# Side-chain changes in a minibinder against a YcnI-like protein

The surface covered by this binder lies on a YcnI-like domain-containing protein from Hyphomicrobiales and is made of strands and their neighboring loops. Nonpolar side chains, including valines, prolines and a phenylalanine, share it with charged glutamates, lysines and arginines.

The target sequence, which may be one domain of the protein: MRNLKFGVQTFLGAAALIVPLCAQAHVSLDNKEVRAGSTVKFVLVVPHGCAGSPTIALKVALPPELAEIKPQPKPGWLLTSKVEEKRVAAADAEIDAHGGHGAEIREITWSEGKLDDAHYDEFVFRAKVRDSIPASEIFVPVVQQCESGTQRWIEVPQSDRTASELKYPAPSVKIRPGP

The starting design, a helical minibinder of 72 residues: MTPAEREAEETLRLVIESEEVVMANPKFAGMSAYLARARARLTAADLGDPERRREIREAKAALERFLRRARQ

Computed backbone of the complex, before any changes:
Amino acid sequence: MRNLKFGVQTFLGAAALIVPLCAQAHVSLDNKEVRAGSTVKFVLVVPHGCAGSPTIALKVALPPELAEIKPQPKPGWLLTSKVEEKRVAAADAEIDAHGGHGAEIREITWSEGKLDDAHYDEFVFRAKVRDSIPASEIFVPVVQQCESGTQRWIEVPQSDRTASELKYPAPSVKIRPGP
Amino acid sequence: MTPAEREAEETLRLVIESEEVVMANPKFAGMSAYLARARARLTAADLGDPERRREIREAKAALERFLRRARQ
Repeated sequence: MRNLKFGVQTFLGAAALIVPLCAQAHVSLDNKEVRAGSTVKFVLVVPHGCAGSPTIALKVALPPELAEIKPQPKPGWLLTSKVEEKRVAAADAEIDAHGGHGAEIREITWSEGKLDDAHYDEFVFRAKVRDSIPASEIFVPVVQQCESGTQRWIEVPQSDRTASELKYPAPSVKIRPGP
Repeated sequence: MTPAEREAEETLRLVIESEEVVMANPKFAGMSAYLARARARLTAADLGDPERRREIREAKAALERFLRRARQ
């Protein structure tokens, strides 16, 4: 007869680890909603690198709902912008230094930096949300380049799918009507 | 500029033009999600990948058809 043994240790701790270890955070907008017609500070949140590799560039596509875009410089990063000019009548185009709709930033790139995978950071631009918008949501696609690997946050839901079903959704924010 | 780059640029201009049409005409609001996807894919495209080039050509043709219809 020799039983020995141990009492059965139930695993209380195992149940406590439901999902806390799933990191997840996508590159996203910290903004929850914005109002049509307002000027807003848009905050892109980068919570980690690409499979552990540090982030060295972030390329951001600006959607048509946004105008008058001003990106925020970030110390240690090179900031560049790509502008799309409207090719309208020459009289309208030659003096478009006014921040009207004649030349819009359509792409922002912060590059030549390094954000360690263990760190978090924000990348910021200001923009006006246009006064009249047919969509109820703005999508801001982002390409995250790491020392090793690239993550493309560019998926937009189709009519029968929600953003929560996407693996690499484009950052987005809801639009509310203006006052 | 390579032929693929030129086609991507032309397609992006069609996306931008289509976005303006949709923003001006609420009856086309159903195109908004498609245009957002097209712009995102164009922004992220690796033009060395033949599958991405095929997607761009298909988008270009679809947008040309949309714009012809919207101008009627």

All structures and binding outcomes here were computed, not measured. Each variant was made from the running best, the top design up to that point, and compared with it.

## R37Y

In the starting design, R37 on the binder's second helix lay against target V156 and Q158. The R37Y variant was compared with that design, and its predicted binding was judged far better.

The tyrosine kept V156 and exchanged Q158 for target I154. An aromatic ring plausibly suited these branched, nonpolar side chains better than a flexible, charged arginine. The whole binder also shifted, so the ring's contacts may not be the full explanation. Binder M23 left target R130 and met E65, while binder R13 lost its salt bridge to target E84 and binder T43 its backbone hydrogen bond to target K59. R37Y was carried forward.

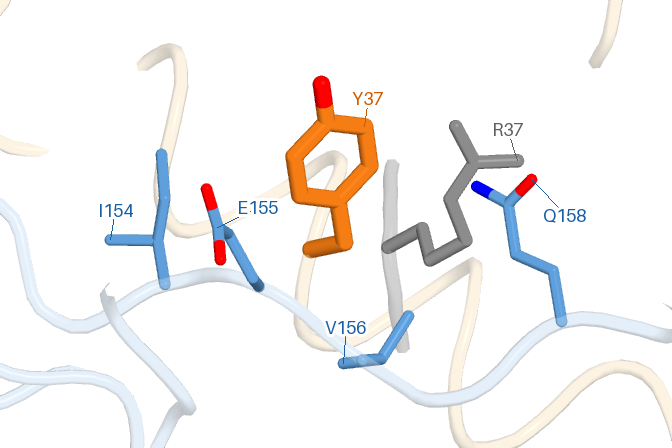
R37Y beside target I154, E155, V156 and Q158, with the old side chain in gray, the new one in orange and target residues in blue. The close-ups each come from a single predicted structure, whose polar contacts are dashed; a bond that most other predictions lack is treated as absent in the text.

## R52Q

R52, on the binder's third helix, rested against target R152, placing two positive charges close together. The R52Q variant was predicted to be a weaker binder than the running best.

Glutamine hardly reached R152, and binder A36 lost touch with target P141, although Y37 gained target E155. The lost packing may have cost more than removing the repulsion saved. The variant was set aside.

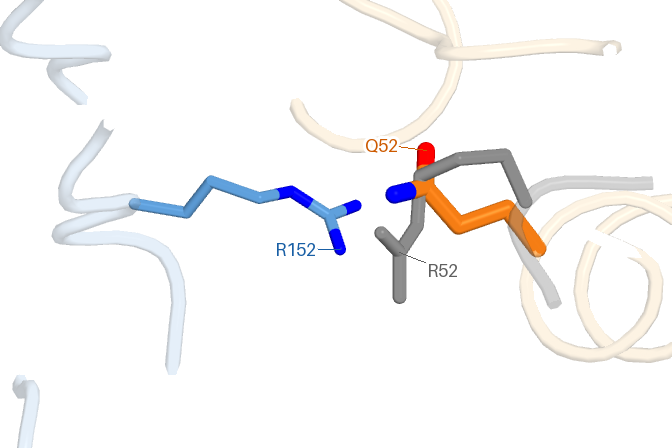
R52Q shown with target R152.

## E55N

Binder E55, also on the third helix, formed a salt bridge with target R152. When E55N was put into the binder, predicted affinity fell sharply.

The variant could not be placed on the target with confidence, leaving no new contacts to interpret. Asparagine is polar but neutral, so one likely cost was the loss of a negative charge near the arginines of both partners. E55 stayed.

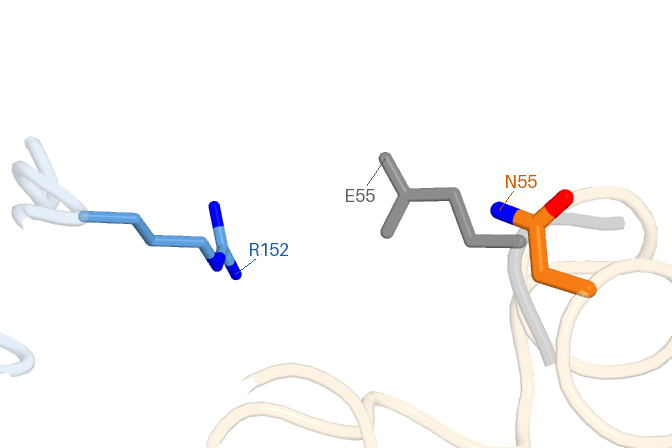
E55N shown with target R152.

## M23L

From the first helix, binder M23 touched the target loop residues P64, E65 and P134. For the M23L variant, the modelled strength of binding shrank greatly.

Leucine found no stable contact. The binder shifted, with its A33 losing target V156 and its A36 losing target P141. Although both side chains are nonpolar, leucine is shorter and branched, and it probably could not follow methionine's flexible path to these loops. M23 was retained.

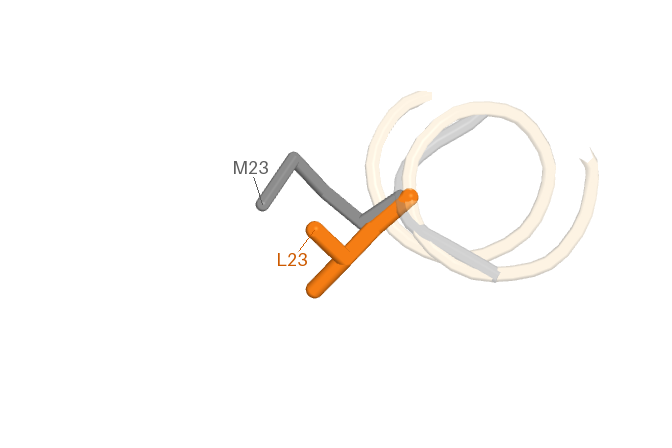
M23L, with the old binder overlaid on the new pose and no target residue near enough to draw.

## A33L+A36V

On the binder's second helix, A33 sat against target F139 and V156, and A36 against target P141. A33L+A36V was expected to weaken binding severely.

Both larger residues kept the same partners. Elsewhere, binder T43 and A44 gained contacts, but target E65 lost its packing with binder M23 and its hydrogen bond with binder S32. Extra bulk in an already close fit may have levered the binder away from E65. Neither change was tested alone, and both were dropped.

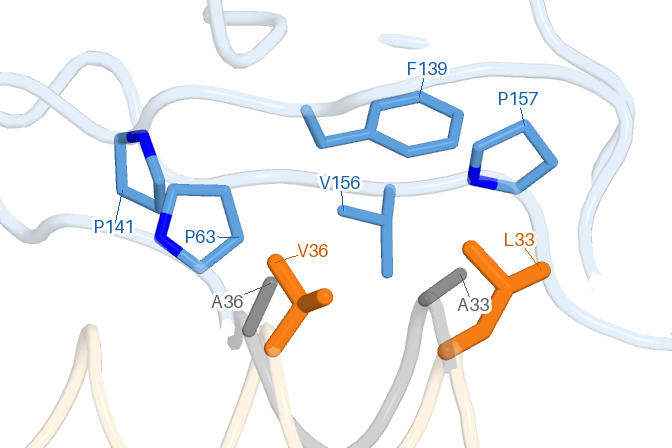
A33L+A36V among target P63, F139, P141, V156 and P157.

## A29E

Binder A29, early in the second helix, touched target P134. When A29E was introduced into the running best, computed binding was greatly weakened.

No reliable bound arrangement emerged. A proline ring offers nothing to compensate a carboxylate for the water it sheds on burial, so glutamate was probably a poor match here. The alanine was kept.

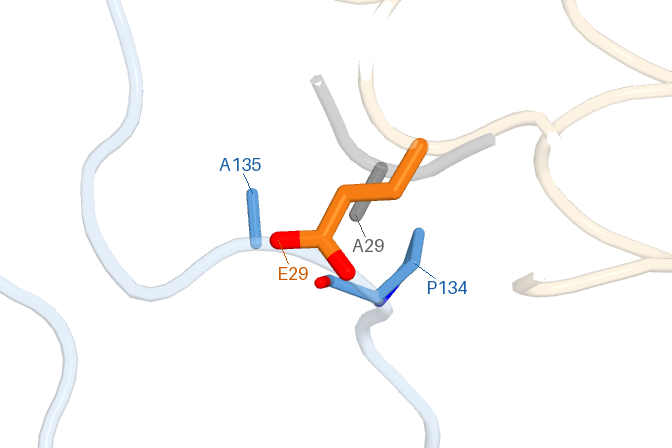
A29E beside target P134 and A135.

## E55Y

This change put an aromatic residue in place of binder E55, the salt-bridge partner of target R152. Set against the running best, the E55Y variant was judged far worse in predicted binding.

Its position on the target was uncertain. Tyrosine can stack against arginine, but there was no sign that this made up for the glutamate. Two very different neutral residues had now fared badly here, suggesting that charge mattered. E55 again stayed.

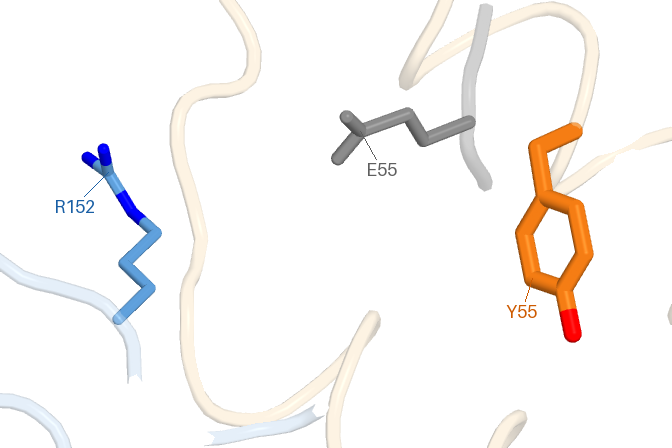
E55Y shown with target R152.

## M23W+A29L

Binder M23 and A29 both touched target P134, with M23 also reaching P64 and E65. The M23W+A29L variant was modelled as a much weaker binder than the running best.

The prediction did not settle on a trustworthy complex. Enlarging two side chains that faced the same loop may have overcrowded it, though either change alone could have been responsible. Neither was kept.

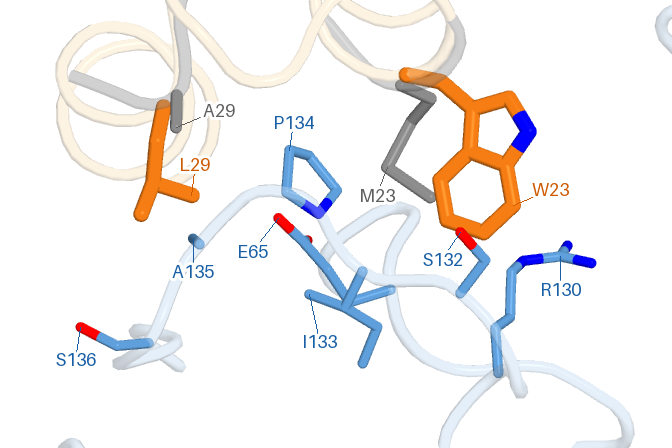
M23W+A29L overlaid on the earlier design's pose, with target E65, R130 and S132 through S136.

## T43I

T43, in the loop after the binder's second helix, lay against target E107. With T43I in the binder, predicted affinity rose.

Isoleucine held on to E107 and added target A61. Like threonine, it branches close to the backbone, but it is larger and wholly nonpolar, which probably helped it cover the alanine's methyl group. T43I joined R37Y in the running best.

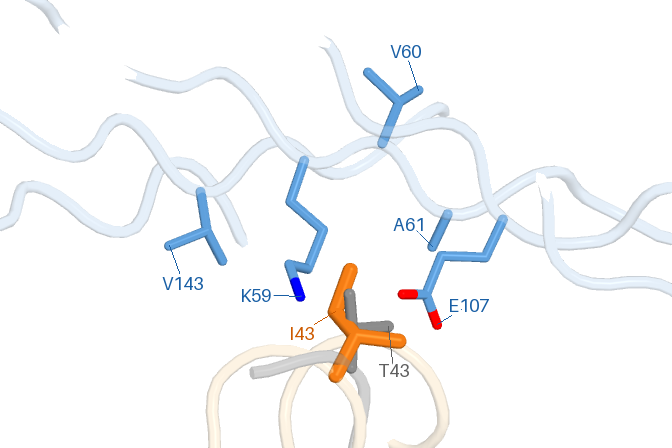
T43I among target K59, V60, A61, E107 and V143.

## I43N

The binder's new I43, in contact with target A61 and E107, was next replaced by asparagine. For the I43N variant, the computed strength of binding shrank sharply.

Asparagine only grazed target V60, A61 and E107, and neighboring binder A44 lost target V143. A polar amide without that early branch seems to have filled the space poorly. I43 remained.

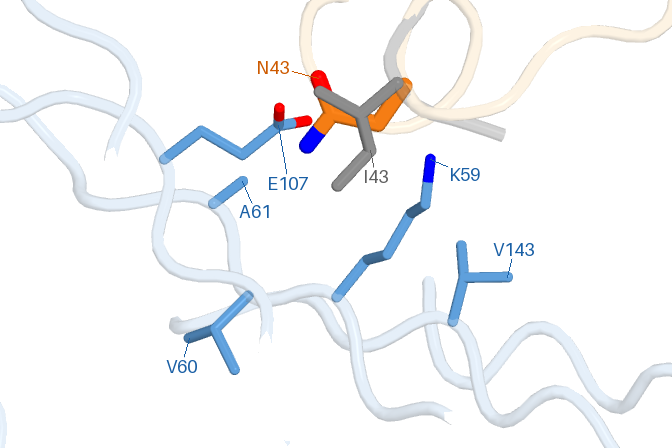
I43N among target K59, V60, A61, E107 and V143.

## A40G+R52Q

Binder A40, on the second helix, rested on target P141 and I154, while binder R52 still lay against the like-charged target R152. A40G+R52Q was expected to improve binding.

G40 only brushed target P141, V143, R152 and I154, but its neighbors gained contacts: A36 with target F139, Y37 with target E155 and A44 with target K59. This time Q52 packed against R152, without arginine's repulsion.

Removing a methyl group may have let the helix settle closer, despite glycine's usual cost to helix stability. R52Q alone had been unfavorable in an earlier design and A40G was never tested alone, so the gain could be assigned only to the pair. Both changes were carried forward.

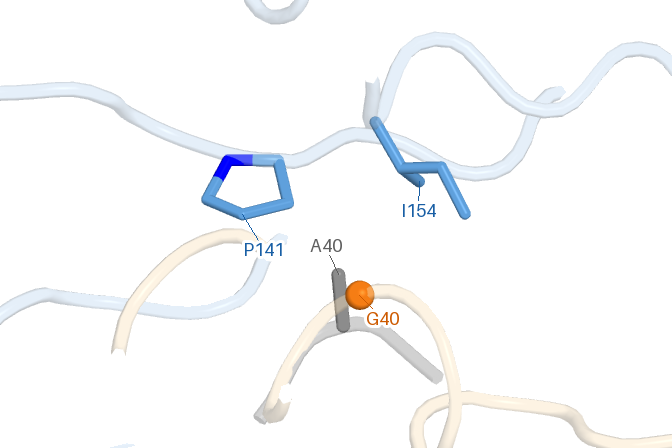
A40G beside target P141 and I154.

## A29V

Binder A29, still touching target P134, was changed to valine. When A29V was introduced into the running best, predicted binding was left essentially unchanged.

Valine kept P134 and also reached target A135. The site evidently had room for a modestly larger nonpolar residue, but the added contact brought no clear benefit, and A29 stayed.

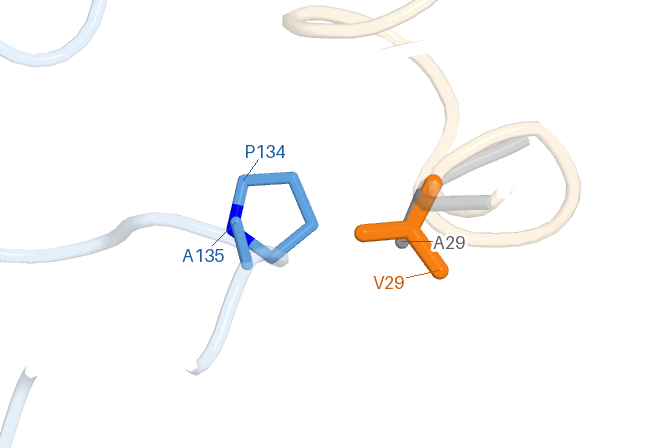
A29V beside target P134 and A135.

## L12D

L12, on the binder's first helix, made only glancing contact with target K82 and E84. The L12D variant was weighed against the running best, and its predicted binding was judged worse.

Aspartate did form a salt bridge with K82, while binder Y37 lost target E155. Salt bridges at an interface's edge often contribute little because water competes for both charges. Aspartate also favors a helix less than leucine does, which may have tipped the balance. L12 was kept.

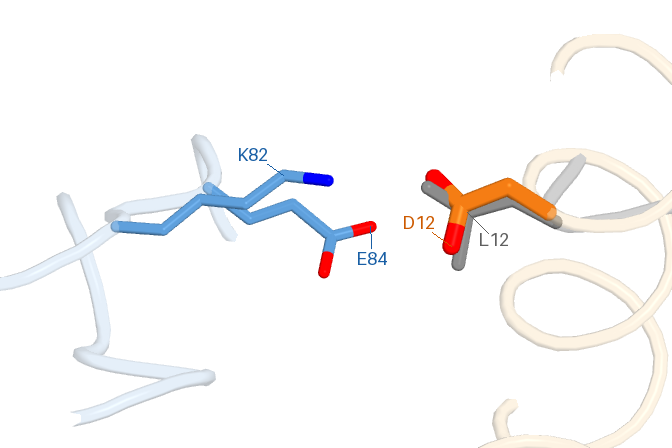
L12D beside target K82 and E84.

## I43T

Binder I43 now touched target A61, E107 and V143, and this change restored the original threonine. When I43T was put into the binder, modelled affinity held about level.

Threonine gave up A61 but lay against target K59, E107 and V143 and made a hydrogen bond to E107. Before A40G+R52Q, the running best had lacked this bond when it carried threonine, which may explain why isoleucine's earlier advantage disappeared. With no clear gain, I43 stayed.

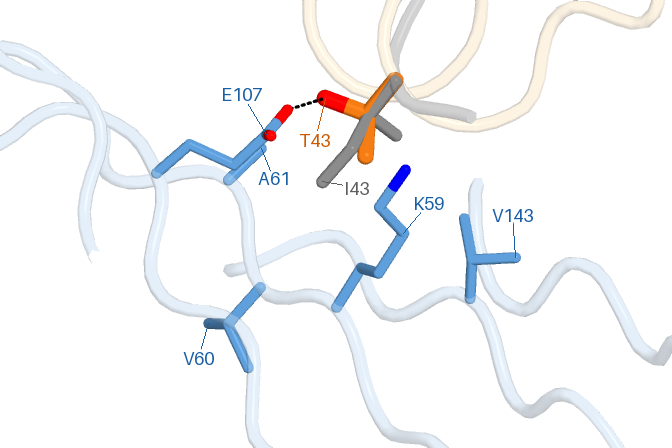
I43T among target K59, V60, A61, E107 and V143.

## I16L+A33D

Binder I16, on the first helix, leaned on target E84, and binder A33 on target F139 and V156. For the I16L+A33D variant, the predicted strength of binding shrank greatly.

Both new residues kept the old partners, so the contacts alone did not explain the result. Aspartate's charge against a nonpolar patch seemed a likelier cause than the conservative I16L, but no variant separated the two. Both were discarded.

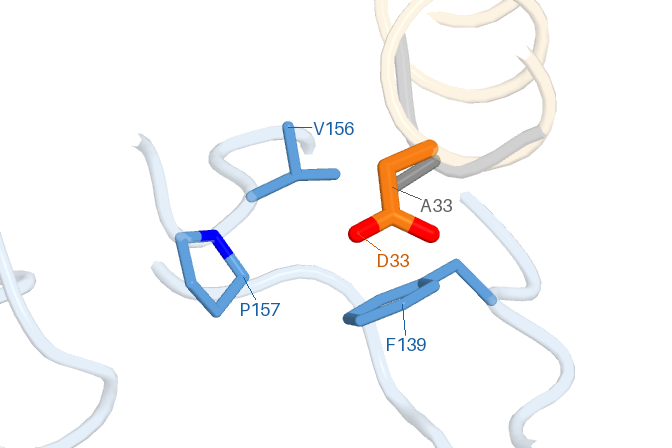
A33D beside target F139, V156 and P157.

## E20D

E20, on the binder's first helix, only skimmed target R87. E20D was expected to leave binding much as it was.

The shorter aspartate made similarly faint contact with target K86 and V88. Keeping the charge at a peripheral position probably altered little that mattered. E20 was retained.

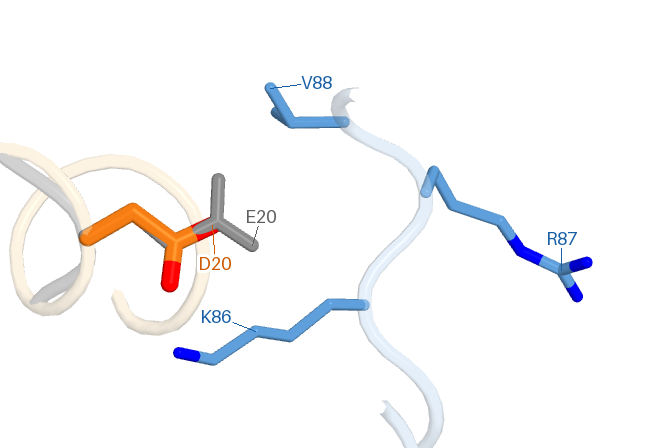
E20D beside target K86, R87 and V88.

## E55D

Binder E55, still paired with target R152, was shortened by one carbon. When E55D was introduced into the running best, computed binding was essentially unchanged.

Aspartate made no lasting target contact, and binder Q52 also lost R152. However, binder A44 gained a backbone hydrogen bond to R152, and binder R41 reached target I154. Taken with E55N and E55Y, this suggested that a negative charge here mattered more than the particular salt bridge, although the new contacts may also have compensated. E55 was kept.

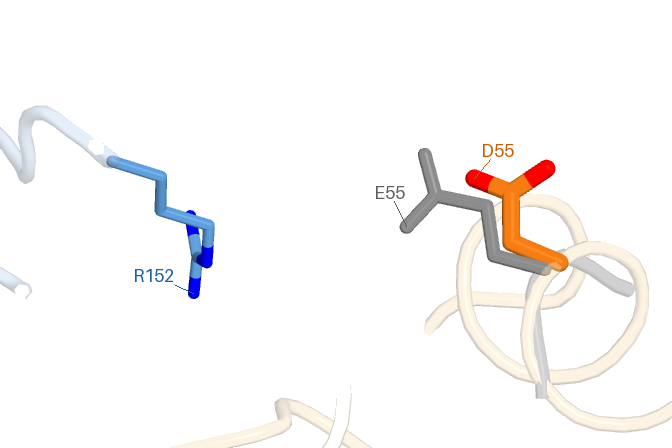
E55D shown with target R152.

## R37Y+A40G+T43I+R52Q

The best design overall carried these four changes and was predicted to bind far better than the start, with a confidently modelled interface.

Its sequence: MTPAEREAEETLRLVIESEEVVMANPKFAGMSAYLAYARGRLIAADLGDPEQRREIREAKAALERFLRRARQ

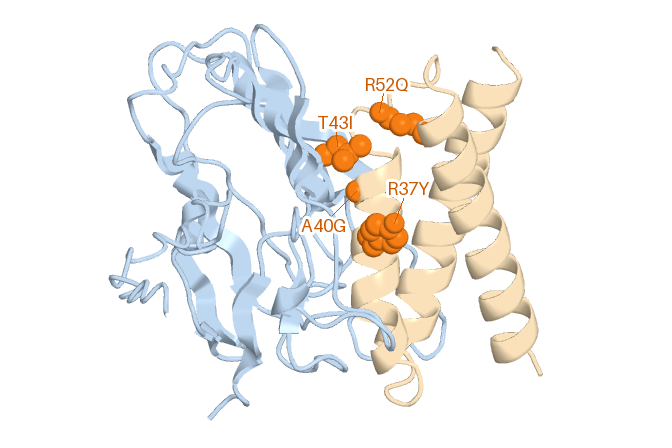
The whole final complex, with the target in pale blue, the binder in pale orange and the side chains that differ from the start as orange spheres.

## What this target wants from a binder

The predictions favored a second helix lying close against the target's nonpolar F139, P141, I154 and V156, with tyrosine at binder position 37 and small residues at 33, 36 and 40. Glycine at 40 was favored together with glutamine at 52. Near target P134, the preferred binder residues were a flexible methionine at 23 and alanine or valine at 29.

Binder position 43 did best with a side chain branched near the backbone: isoleucine or, in the final setting, threonine. Near target R152, position 55 called for an acid of either length. The final model also joined binder S32 to target E65 by a hydrogen bond and binder R39 to target E84 by a salt bridge, though neither position was varied.

The predictions argued against neutral residues at 55, leucine at 23, asparagine at 43, and acids at 12 or 29. Paired changes that added bulk at 23 and 29 or at 33 and 36, or that included a charge at 33, also fared badly. Overall, they favored a close nonpolar fit, with charged side chains kept off the target's nonpolar patches and a negative charge held near its R152.